# An antibody Fv against an Elusimicrobiota acyl carrier protein

Target, an acyl carrier protein from unclassified Elusimicrobiota: MTREEIVEEVNKILAEQFELDPAGLKEPGTKLQEELGLDSLDAVDIVVTMEKKFGCRIQEAEAREIRTLNQLYDCINKLKNP

Starting Fv: VH: QVQLLESGGGLVQPGGSLRLSCAASGFTSSYSEVSWVRQAPGKGLEWVSGILIIFGSIYYADSVKGRFTISRDNSKNTLYLQMNSLRAEDTAVYYCARLTIDYETNEITTYWGQGTLVTVSS VL: QSVLTQPPSASGTPGQRVTISCSGSSSNLRGFGRSWYQQLPGTAPKLLIYKSNKRPSGVPDRFSGSKSGTSASLAISGLQSEDEADYYCSAEESSNGAWVFGGGTKLTVL

A model of the two together, with the target as the first chain:
Amino acid sequence: MTREEIVEEVNKILAEQFELDPAGLKEPGTKLQEELGLDSLDAVDIVVTMEKKFGCRIQEAEAREIRTLNQLYDCINKLKNP
Amino acid sequence: QVQLLESGGGLVQPGGSLRLSCAASGFTSSYSEVSWVRQAPGKGLEWVSGILIIFGSIYYADSVKGRFTISRDNSKNTLYLQMNSLRAEDTAVYYCARLTIDYETNEITTYWGQGTLVTVSS
Amino acid sequence: QSVLTQPPSASGTPGQRVTISCSGSSSNLRGFGRSWYQQLPGTAPKLLIYKSNKRPSGVPDRFSGSKSGTSASLAISGLQSEDEADYYCSAEESSNGAWVFGGGTKLTVL
Repeated sequence: MTREEIVEEVNKILAEQFELDPAGLKEPGTKLQEELGLDSLDAVDIVVTMEKKFGCRIQEAEAREIRTLNQLYDCINKLKNP
Repeated sequence: QVQLLESGGGLVQPGGSLRLSCAASGFTSSYSEVSWVRQAPGKGLEWVSGILIIFGSIYYADSVKGRFTISRDNSKNTLYLQMNSLRAEDTAVYYCARLTIDYETNEITTYWGQGTLVTVSS
Repeated sequence: QSVLTQPPSASGTPGQRVTISCSGSSSNLRGFGRSWYQQLPGTAPKLLIYKSNKRPSGVPDRFSGSKSGTSASLAISGLQSEDEADYYCSAEESSNGAWVFGGGTKLTVL
């Protein structure tokens, strides 16, 4: 998958499954909790949902680094395209 | 099976220290948020401190900031709460709580230990 | 610190429907009223409702949750004597993820 395809799929999941406004997903530097309002339940759900969608495993050390949309995309991209 | 077991509570004088432990077993996912929540006798729930594992952040309630330190030892699957400069108002049952998700069903739940009593009294 | 407001008590008779409200006092809360906890006498709390209206395995479907604007509700239909407990709504501070609990509602089954 290209990185652009990963971004499109991630944003689709966030908008549809986590009820986020697609307009708020345009800036890669957007912070997941502080700016998108995702809570602790969402954080756990997002990680597992992405693992299942992309067929990858996100280790705790990698998940710990995720704060922004761009970091979420980069994490998945690295695991899909090693 | 999933278990959380708190220990380390007891009677202590004001200004004293205690270290609480919460041993976790039976968890298969590292994608969890872990917290200490306390309940004073006859009162409601008050969140004390937490580690947001996904984001790596550690947070404290204002009432305990500077006196309590949360930490964990991943090799022992144990969460700790170091409590210093204890005050009478810290008297409570202290629970550890862990948010988790079932990987098979995407069902979210919170597991709680049985609680450990801390009494701060002269 | 942000506040979640619940009535201190509620009551009903077996078979009735009871609703417990939860309201936030600030736009600085995220996920408010999305989670509800039940605490039976002498026990640890347990998660009853998450994401406003979902139930973990083992929670009967007579428990339901809803959210509208700055208000959230827990509804218990077909009230039973074993539902006598304390109920807490929760949210998180937007700035740091700290949990906030409502003051709790003591439900009495008459």

The site is largely helical. Target L41, A43, V44, V47 and V48 form a hydrophobic patch, with acidic D39, D42 and D45 toward one end and E51, K52, R57, E60 and R64 around its other edges. Numbering runs sequentially along each chain. Binder residues are marked heavy-chain or light-chain, and unmarked residues belong to the target.

All structures and outcomes here come from a prediction model, not an assay. Each step is built on, and compared with, the best design so far.

## The heavy-chain loops and the hydrophobic patch

Step 1. Heavy-chain G56Y+I101S leaves predicted affinity about where it was. The tyrosine rests against R64, which glycine only grazed, while the serine keeps isoleucine's contacts with V44 and V48 but loses D45. A gain and a loss may cancel, and neither swap is kept.

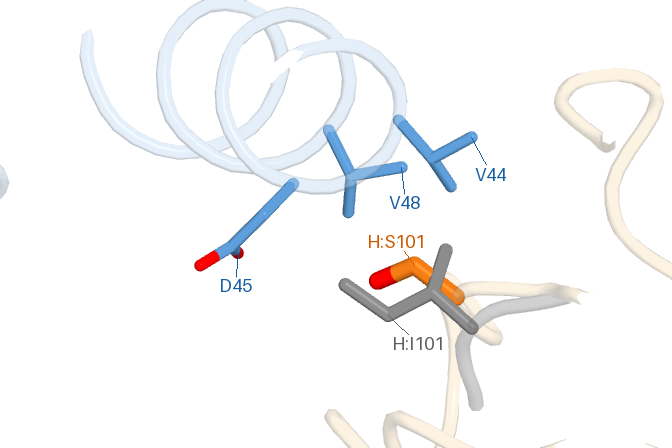
Heavy-chain I101S beside V44, D45 and V48, with the old side chain gray, the new one orange and target residues blue. These views use one predicted model apiece and draw its polar contacts as dashes; the text follows the consensus of the predictions, so the two can differ.

Step 2. It seems that heavy-chain I53N+S57W+Y103N binds less strongly in the model than the starting design. The tryptophan reaches Q33 and R67, but the first asparagine mostly lets go of E60. The second gives up tyrosine's packing against V48, E51 and K52 and its backbone hydrogen bond to K52. The lost coverage plausibly outweighs the gain.

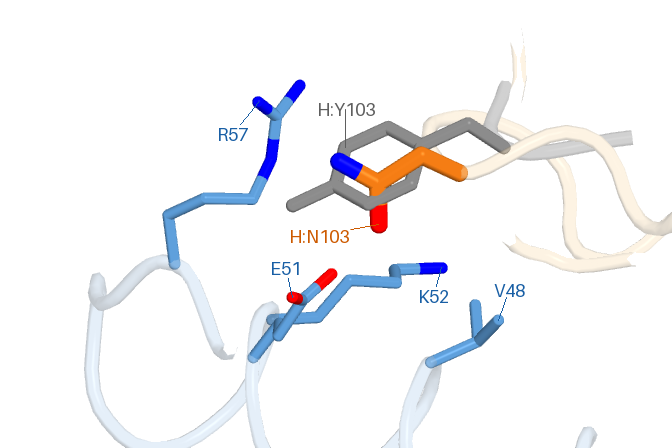
Heavy-chain Y103N with V48, E51, K52 and R57.

Step 3. Predicted binding for heavy-chain Y31L+F55Y plus light-chain R30K is likely worse. The leucine loses hydrogen bonds to E51 and the I58 backbone, and the new tyrosine leaves L32, A43 and I66. The lysine does not reproduce arginine's bonds to the Q33 and L38 backbones. With all three positions shedding contacts, no single swap can be blamed.

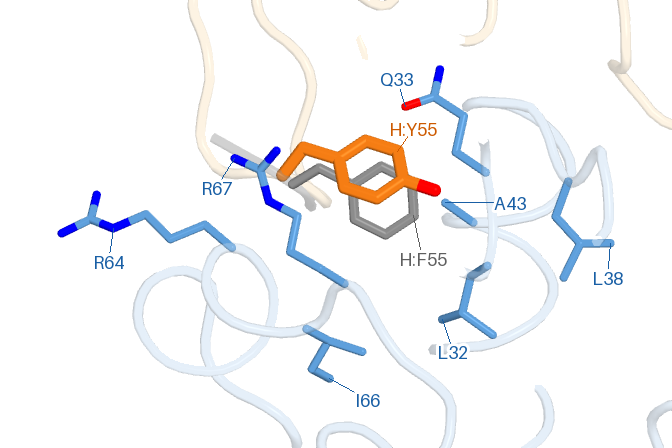
Heavy-chain F55Y with nearby L32, Q33, A43, I66 and R67.

Step 4. I'd call heavy-chain F55L a loser for predicted binding. Leucine keeps Q33 and the backbone bond to R67 but no longer reaches L32, A43 or I66. This nonpolar surface appears to suit the larger phenylalanine ring.

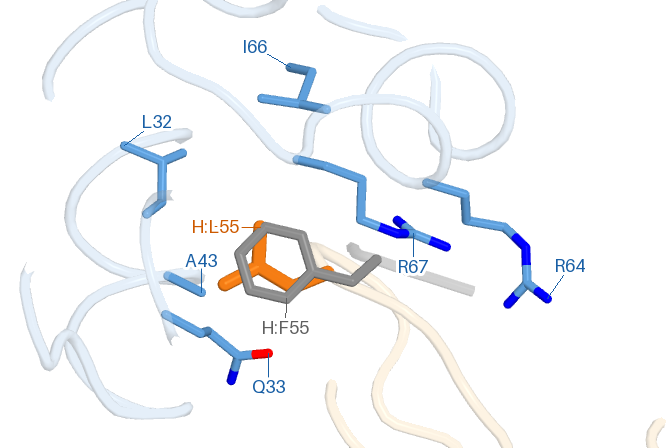
Heavy-chain F55L with nearby L32, Q33, A43, I66 and R67.

## The rim at K52, D45 and R67

Step 5. Heavy-chain T105Y decreases predicted affinity. Threonine only brushes K52, and tyrosine makes no steady contact at all. The losses fall on its neighbours, heavy-chain Y103 and N106, which both give up hydrogen bonds to K52. The threonine may help shape CDR-H3.

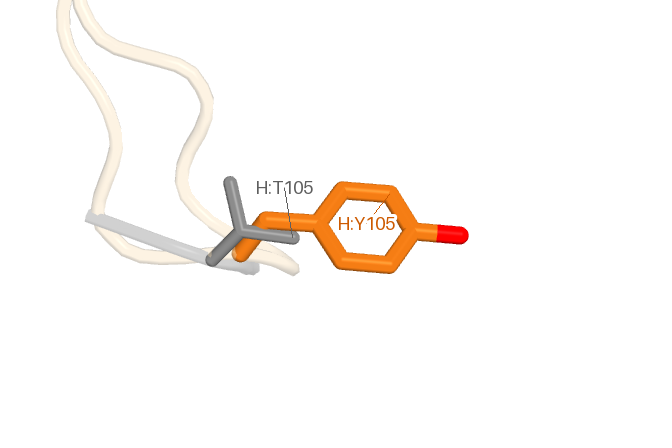
Heavy-chain T105Y, with the old binder laid onto the new pose and no target residue close enough to draw.

Step 6. The light-chain K51P variant is expected to bind less strongly. Proline touches L41 but cannot replace lysine's salt bridge to D45, and heavy-chain I101 and Y103 also lose contacts. A positive charge seems useful beside this acidic stretch.

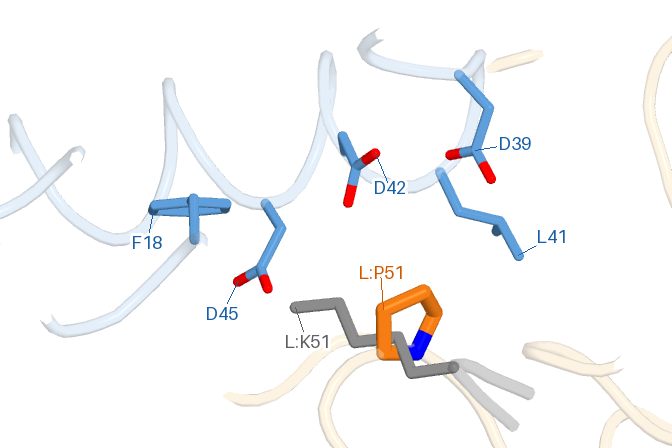
Light-chain K51P near L41, D42 and D45.

Step 7. Predicted binding for heavy-chain S57L is likely better, and this becomes the best design so far. Leucine, like serine, only skims R67, so its own contacts do not explain the gain. The effect may be indirect: heavy-chain F55 picks up V44, and heavy-chain R72 no longer sits close to the like charge of R64.

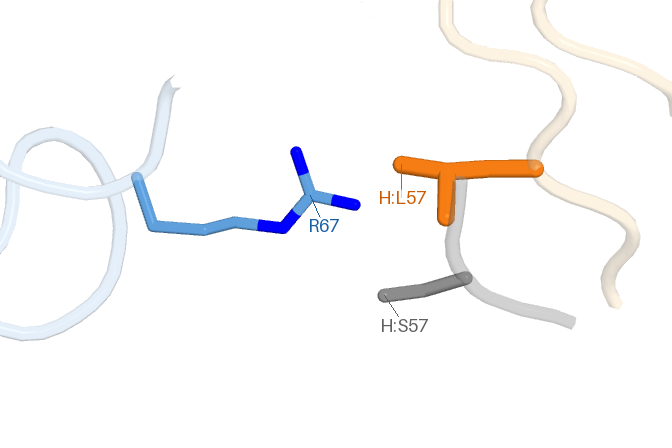
Heavy-chain S57L beside R67.

Step 8. I'd call heavy-chain T105V a heavy loser for predicted binding. Valine loses threonine's faint contact with K52, and the pose shifts, moving heavy-chain Y31 and L52 off V44. The two side chains are similar in size, so the hydroxyl may be what holds the loop. That would also fit step 5, since tyrosine carries its hydroxyl much farther out.

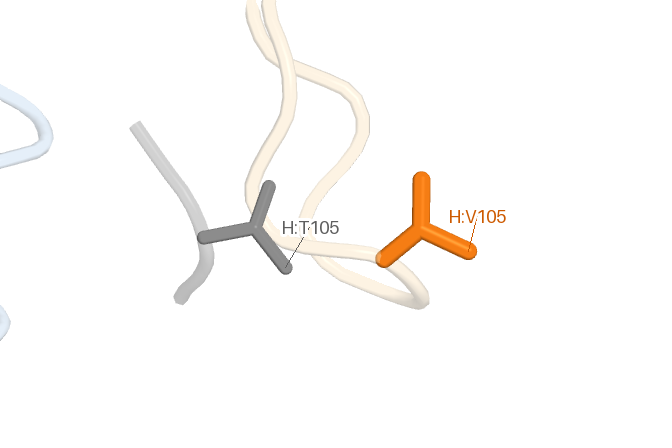
Heavy-chain T105V, with the old binder laid onto the new pose and no target residue within drawing range.

Step 9. Heavy-chain G56W+N106H plus light-chain R34Y does not appreciably alter predicted affinity. Tryptophan leans on R64. Histidine keeps asparagine's hydrogen bonds to D45 and K52, loses the one to T49, and lies against D45, V48 and T49. Tyrosine forfeits a salt bridge to D39, perhaps offsetting the added packing. None of the three is kept.

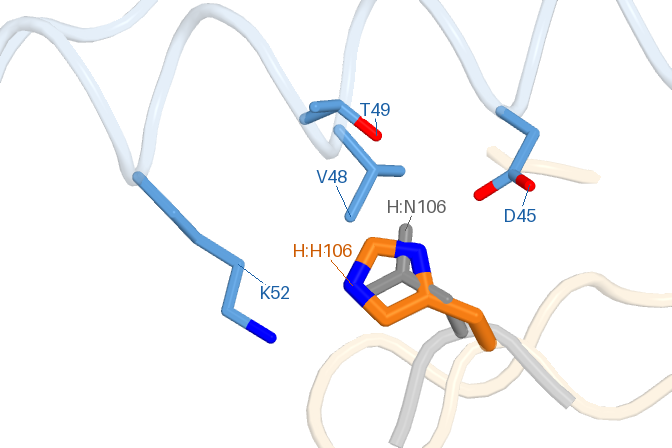
Heavy-chain N106H among D45, V48, T49 and K52.

Step 10. It seems that heavy-chain I101K plus light-chain R30Y binds less strongly in the model. Lysine gains a salt bridge to D45 but loses V48, while tyrosine abandons arginine's contacts with Q33, G37 and D39. The new charge pair apparently cannot pay for the lost packing.

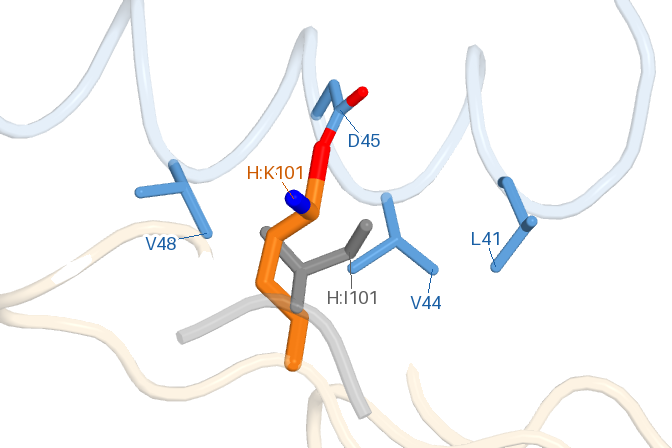
Heavy-chain I101K with L41, V44, D45 and V48.

## The E51 and E60 side

Step 11. Predicted binding for heavy-chain S30R plus light-chain G97S is likely better, and both swaps are carried forward. Arginine trades serine's hydrogen bond to E60 for a salt bridge to E51 and a bond to the I58 backbone, and it lies along R57 despite their like charges. The light-chain serine only grazes Q33, though light-chain W99 gains D39 and L41. The arginine is the more obvious contributor, but it is not tested alone.

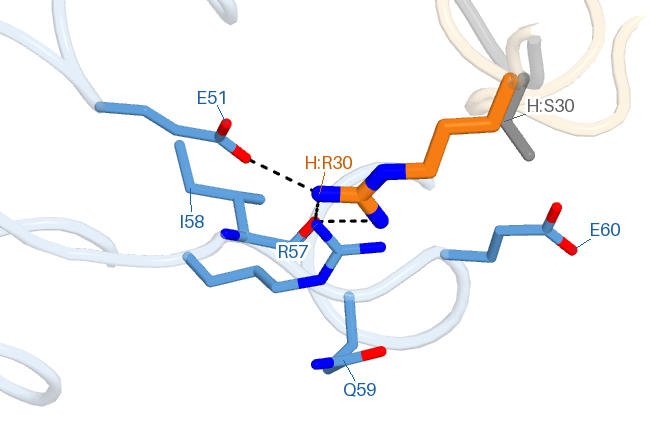
Heavy-chain S30R with E51, R57, I58, Q59 and E60.

Step 12. I'd call heavy-chain S32K+I53F a loser for predicted binding, by a wide margin. Lysine loses serine's light touch on V44, while phenylalanine meets E60 more fully than isoleucine did. Heavy-chain L52 and F55 both leave V44, and the latter also leaves V47. The added bulk may dislodge CDR-H2 from the patch.

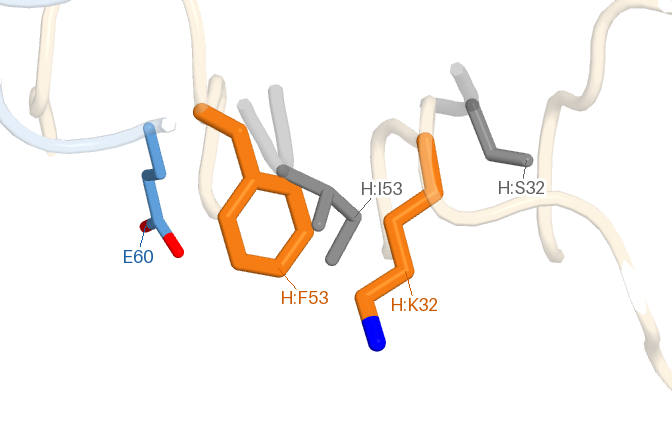
Heavy-chain I53F+S32K near E60.

Step 13. Heavy-chain I54P+Y59F leaves predicted affinity essentially unchanged and is not kept. Isoleucine by now only skims the target. Proline settles on V44 as heavy-chain F55 loses it, which looks like an even exchange. Neither aromatic residue at heavy-chain position 59 makes steady contact.

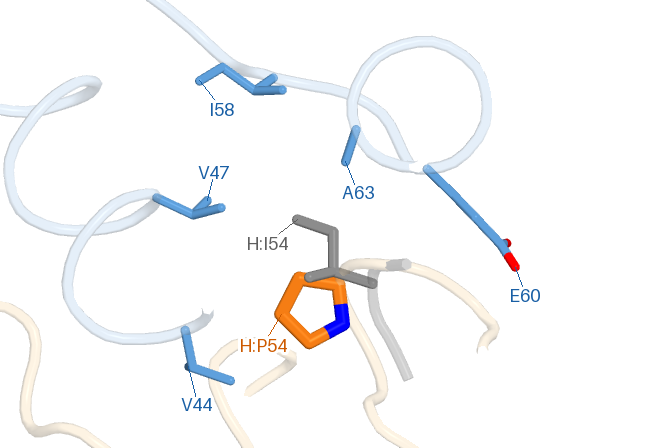
Heavy-chain I54P with V44, V47, I58, E60 and A63.

Step 14. The heavy-chain L52N+N106V variant is expected to bind less strongly. The new asparagine bonds to the S40 backbone but gives up leucine's packing against S40 and V44. Valine cannot make the old hydrogen bonds to D45, T49 and K52. Each swap seems mismatched, one polar beside the hydrophobic patch and the other nonpolar on the polar rim.

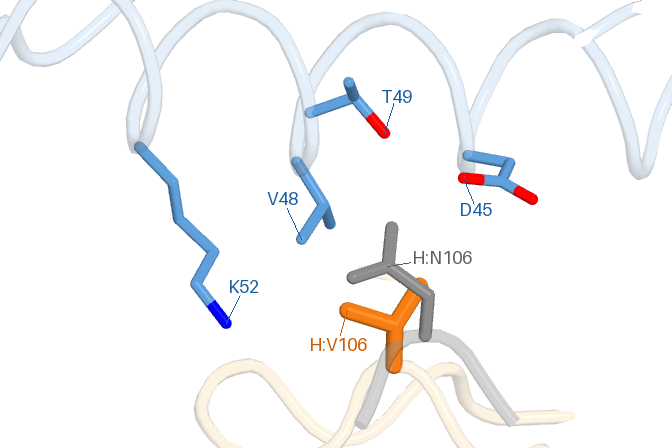
Heavy-chain N106V with D45, V48, T49 and K52.

Step 15. Predicted binding for heavy-chain R30S+E33A+D102G is likely worse. Serine returns to E60, giving up arginine's links to E51, R57 and I58. Alanine and glycine make only glancing contacts, replacing residues that themselves did little at the interface. This supports the arginine's value without isolating it.

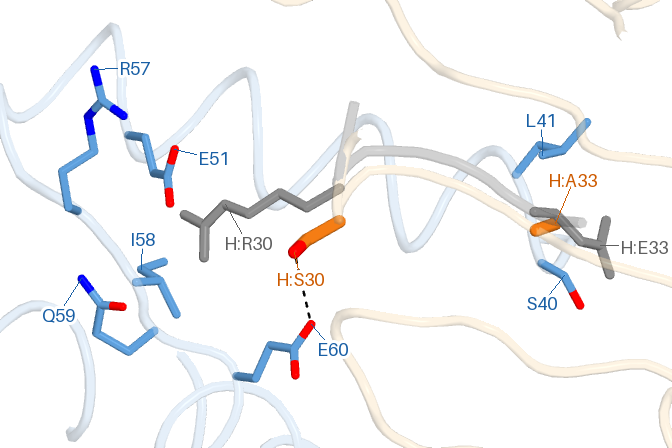
Heavy-chain R30S+E33A with S40, L41, E51, R57, I58 and E60.

Step 16. I'd call heavy-chain T28I neutral for predicted binding, and it is not kept. Neither side chain makes steady contact with the target, so little change is unsurprising.

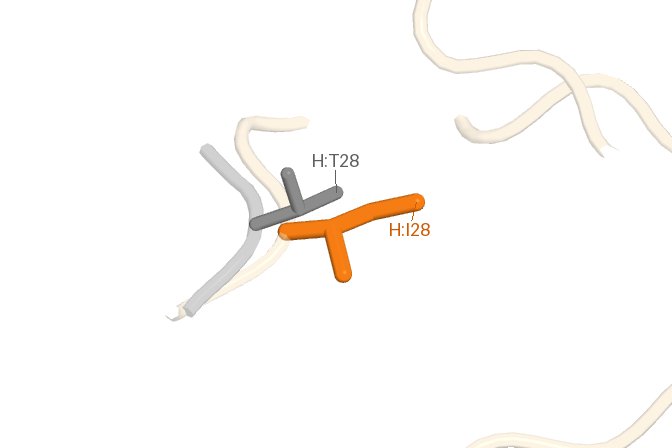
Heavy-chain T28I, with no target residue close enough to draw.

## The helix from S40 to V48

Step 17. Heavy-chain Y31A+E33I plus light-chain G33K increases predicted affinity, and all three swaps are adopted. Alanine surrenders tyrosine's packing against V48 and E51 and its hydrogen bond to E51. Isoleucine covers S40, L41 and V44, replacing a glutamate that hardly engaged, and lysine adds a salt bridge to D42 where glycine offered nothing. Heavy-chain I101 and light-chain Y50 also gain L41. Better matching of both the nonpolar and acidic surfaces plausibly outweighs the lost ring.

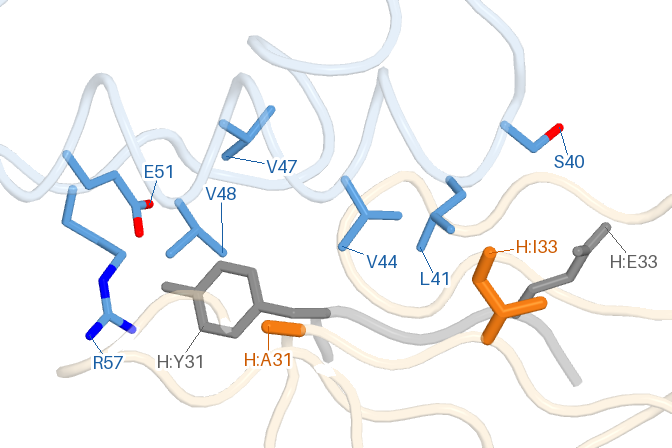
Heavy-chain Y31A+E33I with S40, L41, V44, V48 and E51.

Step 18. It seems that heavy-chain L52F+F55Y+Y103W binds far less strongly in the model. The new phenylalanine keeps S40 but loses V44. Tryptophan adds packing against K52 but loses the hydrogen bond to E51. Tyrosine retains the old ring's contacts, now A43, V44, V47 and A63, and adds hydrogen bonds to the A43 backbone and to R64. The contacts do not explain so large a drop, though crowding by three larger side chains is possible.

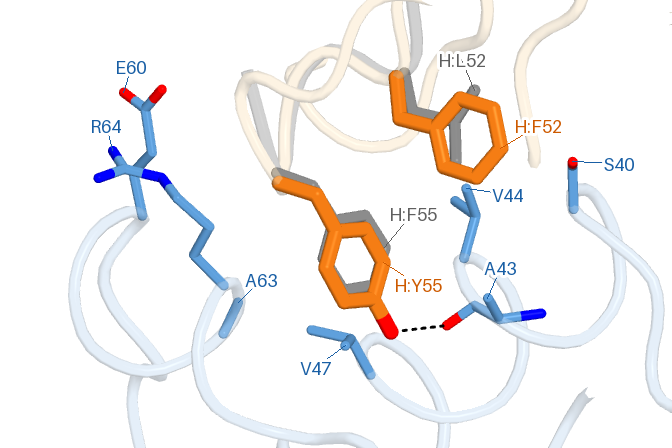
Heavy-chain F55Y+L52F with S40, A43, V44, V47, A63 and R64.

## The resulting design

The best design overall comes from step 17 and carries heavy-chain S30R+Y31A+E33I+S57L and light-chain G33K+G97S. It is predicted to bind far better than the start, with a confidently modelled interface.

Final Fv: VH: QVQLLESGGGLVQPGGSLRLSCAASGFTSRASIVSWVRQAPGKGLEWVSGILIIFGLIYYADSVKGRFTISRDNSKNTLYLQMNSLRAEDTAVYYCARLTIDYETNEITTYWGQGTLVTVSS VL: QSVLTQPPSASGTPGQRVTISCSGSSSNLRGFKRSWYQQLPGTAPKLLIYKSNKRPSGVPDRFSGSKSGTSASLAISGLQSEDEADYYCSAEESSNSAWVFGGGTKLTVL

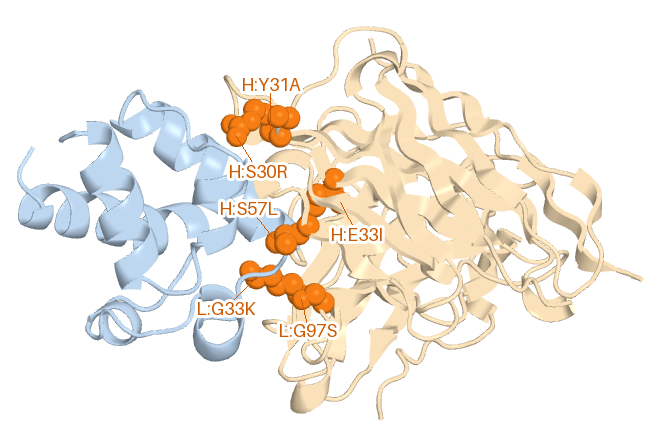
The final complex, with the target pale blue, the binder pale orange and side chains that differ from the start as orange spheres.

## What this target wants

The predictions favor nonpolar cover from L41 to V48. Heavy-chain I33, L52, I101 and I108 supply aliphatic side chains around L41 and V44, while heavy-chain F55 spans A43, V44, V47 and A63.

Around that patch they favor complementary charges and hydrogen bonds. Light-chain K33 and K51 meet D42 and D45, and heavy-chain R30 and R72 meet E51 and E60. Heavy-chain Y103 and N106 bond along the rim from D45 to K52, while light-chain R30 lies against the G37 to D39 loop and light-chain E92 bonds to S40.

Single swaps argue against replacing heavy-chain T105, despite its minimal contact, and against leucine for heavy-chain F55 or proline for light-chain K51. Combined swaps suggest, less firmly, avoiding extra bulk at heavy-chain positions 32, 52 and 53, a nonpolar residue at heavy-chain 106, and polar contacts bought at the cost of packing on V44 or V48.